Side-chain changes in a minibinder against a Chryseobacterium DUF2958 protein

The binder covers a surface made mostly of loops, with a few strand residues alongside, on a DUF2958 domain-containing protein from an unclassified Chryseobacterium.

Target sequence, possibly one domain of the protein: MKLITETLEARFAETGSQGDEENPLIIARFFNPCGPQTWYATEYDPATRICFGYVTGMGFDEWGSFSIDELEALKLPFGLTIERDCYFEEIRFNDLDE

Starting design, a helical minibinder of 82 residues: DPEAEEEARLMAKGEEILAKLMGMEGPSDADIMAVLEGMTEPEVIALLRAAHVKGAQDEQITKVALKKLAILRKEKEAAANQ

Computed backbone of the complex, before any changes:
Amino acid sequence: MKLITETLEARFAETGSQGDEENPLIIARFFNPCGPQTWYATEYDPATRICFGYVTGMGFDEWGSFSIDELEALKLPFGLTIERDCYFEEIRFNDLDE
Amino acid sequence: DPEAEEEARLMAKGEEILAKLMGMEGPSDADIMAVLEGMTEPEVIALLRAAHVKGAQDEQITKVALKKLAILRKEKEAAANQ
Repeated sequence: MKLITETLEARFAETGSQGDEENPLIIARFFNPCGPQTWYATEYDPATRICFGYVTGMGFDEWGSFSIDELEALKLPFGLTIERDCYFEEIRFNDLDE
Repeated sequence: DPEAEEEARLMAKGEEILAKLMGMEGPSDADIMAVLEGMTEPEVIALLRAAHVKGAQDEQITKVALKKLAILRKEKEAAANQ
């Protein structure tokens, strides 16, 4: 599944860097439909296709970088892939419901 | 748009079944599987999505839903060999 649409790329570019934000805006959510892993993206670099954000469900929850190319390449059971949450609405990190 | 209408139907189905499962108290795997009776592969996938999107992710629901997909995939293969 294509994880970064033209609309998302433009939205990430409009928002820019959030390194100075204590409460950054989450712009997109990606998830593993077969497991607990979720990727909340706050920044995206179109040249490298690397996001920065908050990753949950890996046995620990932490901020870090992740590759869109790597996520798009993952093959899950039953022909499933990592998915973009098409119903996700932008939200500040501190307002996330866990 | 027929594709958008089907996607909306699947989303609504996944949310309906998720709400039913979340209303059960201490269900067994068999209890959950019974709720999934008659569901199609796209509908079970919609349930998986609903569980992740609604923040109601549950290891038991995910496990049973994946088992249902395995059963449906085997039934499809068996039918193709007829």

On the target, strands contribute R29, F31 and T38. One loop runs from N32 to Q37, and further loop residues include F78, G79, L80, E83, D85 and Y87. Every structure here is computed, and every binding outcome is inferred from those structures rather than measured.

Each step makes one change to the parent, meaning the best design so far, and is compared with it. The first parent is the starting design, which has no reliable modelled position on the target.

Step 1. I to F at position 45 is expected to weaken binding. The change puts an aromatic ring in place of a branched aliphatic side chain in binder helix 3. Neither version is placed on the target with confidence, so there are no dependable contacts to explain the difference. The parent keeps I45.

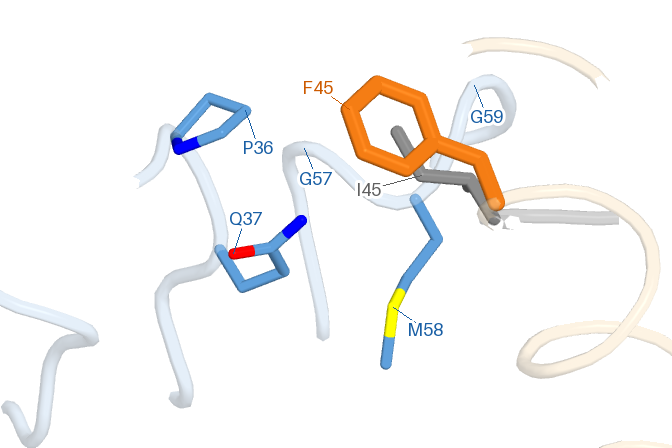
I to F at position 45, with the old binder laid onto the new pose, showing the old side chain in gray, the new one in orange, and target P36, Q37, G57, M58 and G59 in blue. These views use one predicted model apiece and draw its polar contacts as dashes; only those that persist from model to model count as bonds in the text.

Step 2. With E to F at position 15, the variant is predicted to be a far stronger binder than the parent. The design now takes a defined position, with F15 in helix 1 packed against target Y87. A phenyl ring offers tyrosine a flat, nonpolar partner, whereas glutamate is costly to remove from water, which probably accounts for the gain. This variant becomes the parent.

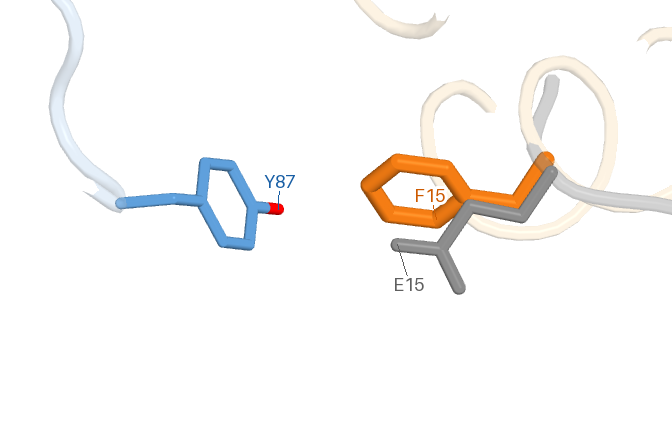
E to F at position 15, beside target Y87.

Step 3. Checked in silico, L to V at position 48 looks like a large downgrade. L48 in helix 3 only grazes target P33 and L80, yet with valine the binder has no dependable placement. Such light contacts do not explain so large a loss. Valine is shorter and less suited to a helix, so it may disturb the binder's own packing. L48 stays.

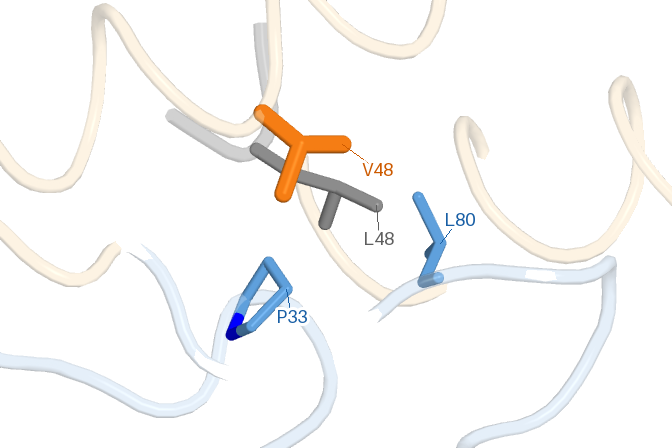
L to V at position 48, with target P33 and L80.

Step 4. For L to H at position 69, the computed call is much weaker binding than the parent's. L69 in helix 4 rests against target F78, and the histidine variant cannot be positioned with confidence. The polar imidazole is probably a poor substitute for leucine's hydrocarbon surface beside this phenyl ring. The change is dropped.

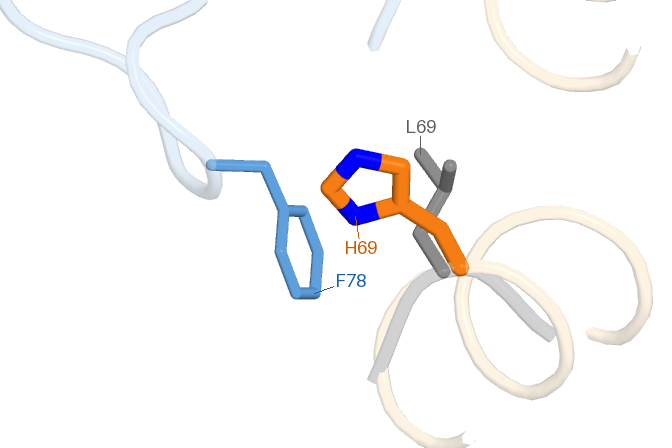
L to H at position 69 near target F78, with the variant laid onto the parent's pose.

Step 5. F to W at position 15 is expected to weaken binding sharply. The packing of binder F15 against target Y87 gives way to an uncertain arrangement of the two proteins. Aromatic character alone is apparently not enough: the space beside Y87 may fit a single ring but not the larger indole. F15 is retained.

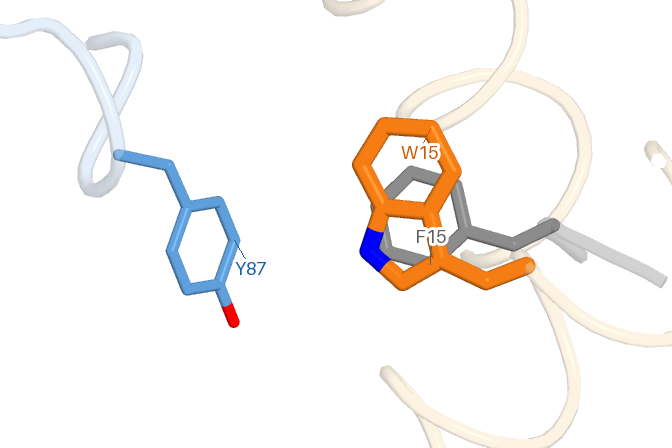
F to W at position 15, beside target Y87.

Step 6. As a variant of the parent, M to V at position 11 is a much weaker binder in the model. M11 in helix 1 lies against target Y87, which valine hardly reaches. Binder H52 also loses a hydrogen bond to target R29 and its packing with N32 and P36, while new contacts form between H52 and target P33 and between binder V53 and target F31. Methionine's reach may help seat the whole binder. M11 stays.

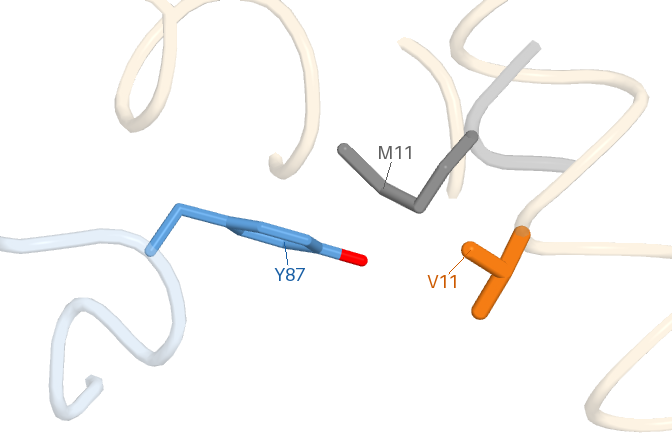
M to V at position 11, beside target Y87.

Step 7. In silico, Q to M at position 57 looks like a major downgrade. Both side chains sit in a binder loop against target G35 and P36, so the local contacts do not explain the result. Elsewhere, binder H52 and V53 undergo the same exchange of contacts as in step 6. A flexible chain without glutamine's polar end may hold this target loop differently. The change is not carried forward.

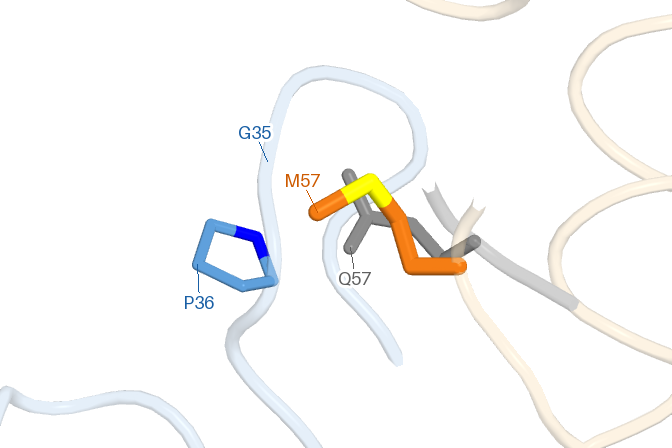
Q to M at position 57, with target G35 and P36.

Step 8. For L to P at position 66, the prediction is greatly weakened binding. L66 in helix 4 touches both C34 and F78, bridging two target loops, and the proline variant has no settled position. Proline lacks both leucine's reach and the backbone NH that a helix uses for hydrogen bonding, so packing and helix shape may suffer together. The parent keeps L66.

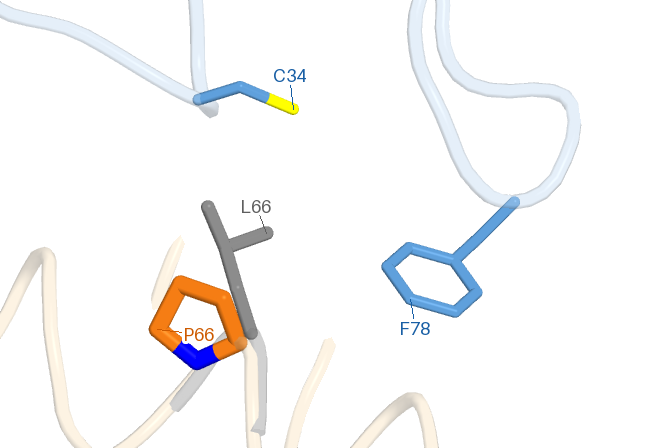
L to P at position 66 near target C34 and F78, with the variant laid onto the parent's pose.

Step 9. R to A at position 49 is expected to weaken binding severely. R49 in helix 3 lies against target F31 and forms a salt bridge with target E83. With alanine, no convincing complex emerges. Arginine supplies a long surface for the ring and a positive charge for the carboxylate, and a methyl group presumably replaces neither. R49 stays.

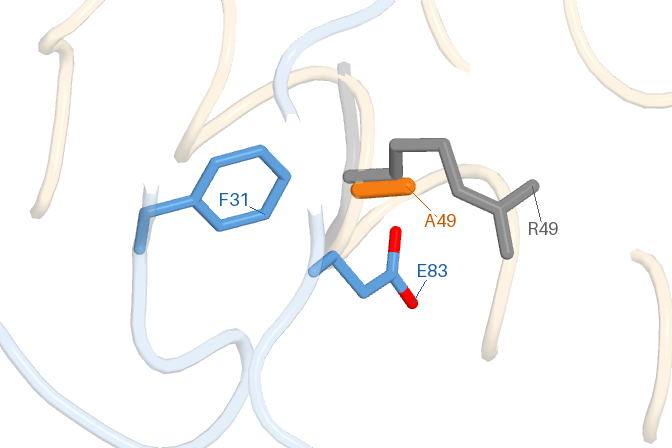
R to A at position 49 near target F31 and E83, with the variant laid onto the parent's pose.

Step 10. With M to G at position 11, the variant is predicted to bind far more weakly than the parent. Methionine's packing against target Y87 disappears, and glycine makes no consistent target contact. Binder H52 again gains target P33 while losing a hydrogen bond to R29 and packing with N32 and P36. Together with valine, this suggests that position 11 needs length, and glycine may also loosen the helix. M11 is retained.

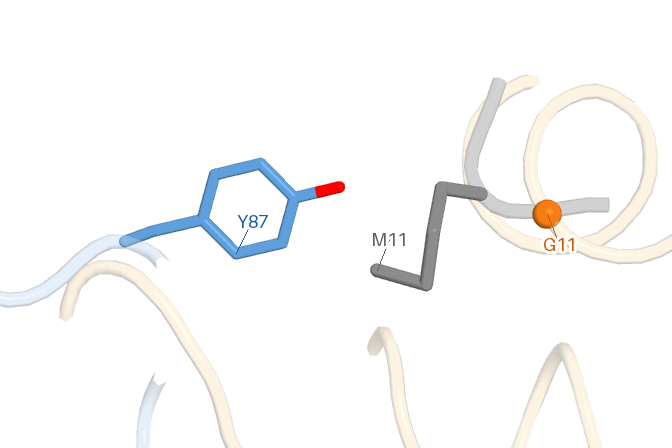
M to G at position 11, beside target Y87.

Step 11. Checked by computation, H to D at position 52 looks like a large downgrade. In the parent, H52 in helix 3 hydrogen bonds with target R29 and with the backbone of N32 and G35, and it nestles against F31, N32 and P36. The aspartate variant has no trustworthy placement. A short carboxylate cannot donate hydrogen bonds or offer a ring for packing, which probably leaves this network unsatisfied. H52 stays.

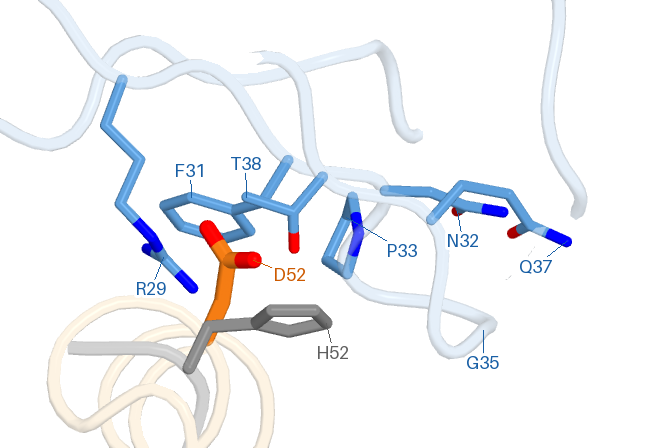
H to D at position 52 among target R29, F31, N32, P33 and G35, with the variant laid onto the parent's pose.

Step 12. For T to F at position 62, the computed call is much weaker binding. T62 in helix 4 sits against target C34, and with phenylalanine the binder's position becomes uncertain. The helix probably passes too close to the target loop here to admit a bulky ring. The change is dropped.

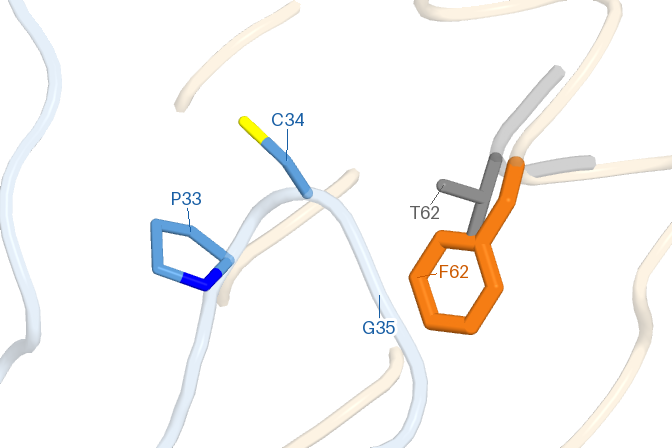
T to F at position 62, with target P33, C34 and G35.

Step 13. T to I at position 62 is expected to weaken binding, though less than phenylalanine does. Isoleucine keeps the contact with target C34 and adds G35. However, binder H52 and Q57 both lose their packing against target P36, and H52 gives up a hydrogen bond to R29 while gaining P33. Even modest extra bulk, or the loss of threonine's hydroxyl, may shift the fit along this loop. T62 stays.

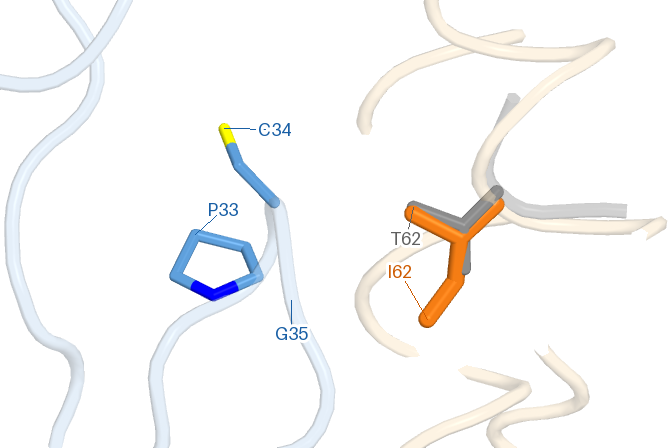
T to I at position 62, with target P33, C34 and G35.

Step 14. As a variant of the parent, R to N at position 49 is a far weaker binder in the model. Arginine's contact with target F31 and its salt bridge to E83 give way to a poorly defined complex. Asparagine is polar but short and neutral, so, taken with alanine, it suggests that this position depends on reach, positive charge or both. The parent keeps R49.

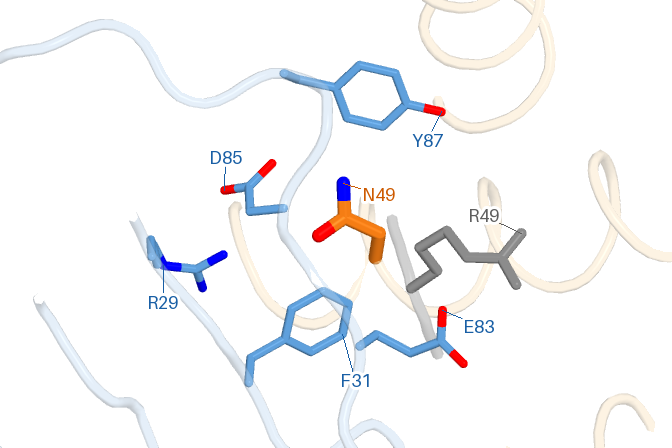
R to N at position 49, with target R29, F31, E83, D85 and Y87.

Step 15. In silico, L to Y at position 66 looks like a steep downgrade. Leucine fits against target C34 and F78, whereas the tyrosine variant cannot be placed reliably. Tyrosine is compatible with a helix, so the likelier problem is a large, rigid ring with a polar tip in a space suited to leucine. L66 is retained.

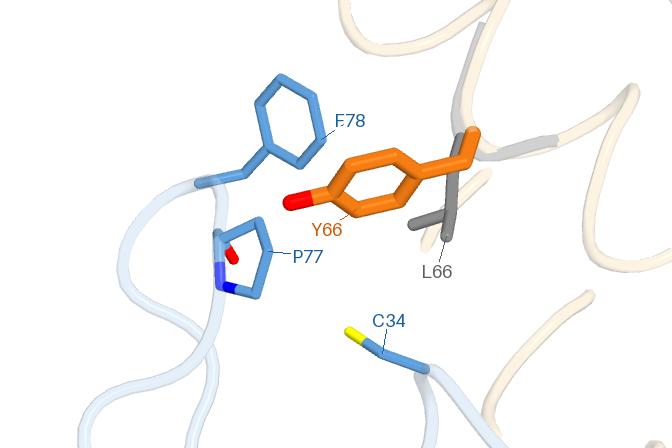
L to Y at position 66 near target C34, P77 and F78, with the variant laid onto the parent's pose.

Step 16. For Q to Y at position 57, the prediction is improved binding relative to the parent. Tyrosine touches target G35 and P36, as glutamine does, while binder H52 gains packing with target P33 and loses one hydrogen bond to R29. Since Q, M and Y all meet the same partners, the contacts alone do not explain their order. Aromatic rings often stack well on proline and on the exposed backbone of glycine, which could give tyrosine an advantage that methionine lacks. This variant becomes the parent.

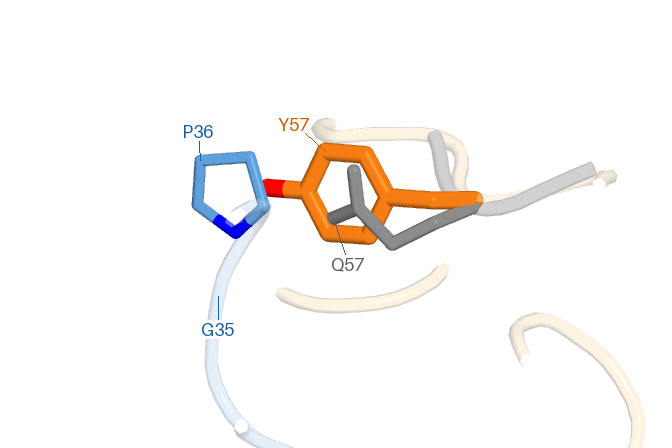
Q to Y at position 57, with target G35 and P36.

Step 17. L to E at position 69 is expected to weaken binding greatly. Glutamate still lies against target F78, as leucine does, but it brings a charge next to a nonpolar ring. As with histidine, the likely cost is polarity at a hydrophobic contact, so a contact can persist and still be a poor one. L69 stays.

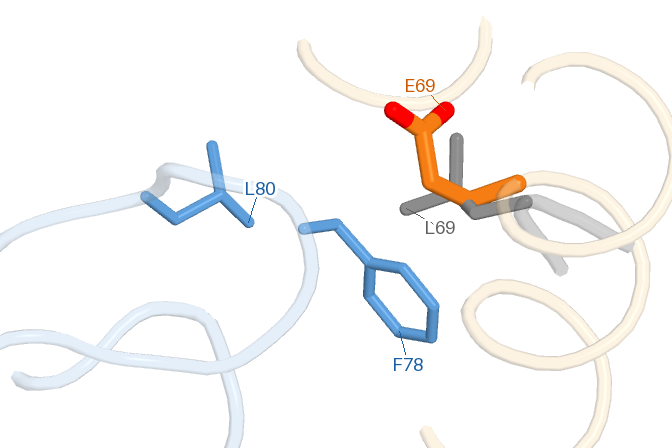
L to E at position 69, with target F78 and L80.

The best design overall comes from step 16 and carries E to F at position 15 and Q to Y at position 57. It is predicted to bind far better than the starting design, and its interface is modelled with confidence.

Final sequence: DPEAEEEARLMAKGFEILAKLMGMEGPSDADIMAVLEGMTEPEVIALLRAAHVKGAYDEQITKVALKKLAILRKEKEAAANQ

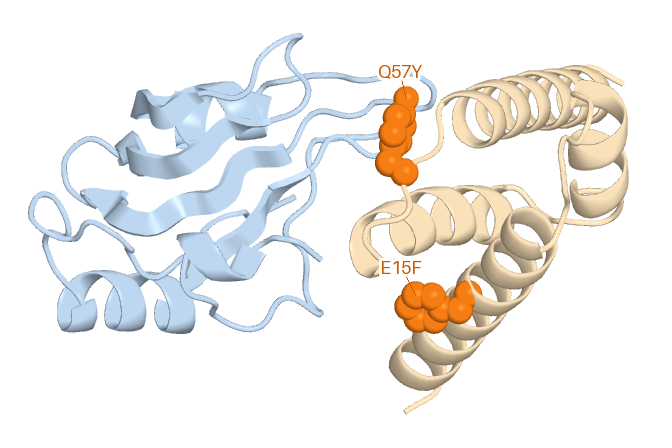
The whole final complex, with the target in pale blue, the binder in pale orange, and the side chains that differ from the start, F15 and Y57, as orange spheres.

The predictions favor a binder that covers the target's aromatic residues with nonpolar side chains of matching size. At target Y87, that means phenylalanine at binder position 15 and a long methionine at 11, with binder V53 alongside. At target F78, it means leucines at binder positions 66 and 69. Binder A70 and R73 also touch F78, and R73 hydrogen bonds to its backbone, although positions 53, 70 and 73 are untested. Near target L80, binder I45 is preferred to phenylalanine and L48 to valine.

Around target F31 and the loop that follows it, the predictions favor more varied chemistry. Arginine at binder position 49 spans target F31 and E83, and histidine at 52 combines ring packing with hydrogen bonds to the loop's backbone. Tyrosine at 57 covers target G35 and P36, while a small threonine at 62 fits beside C34.

The predictions count against shortening binder positions 11 or 49, placing a negative charge at 15, 52 or 69, and using a polar ring at 69. They also disfavor methionine at 57, proline at 66, and anything tried that is bulkier than F15, T62 or L66.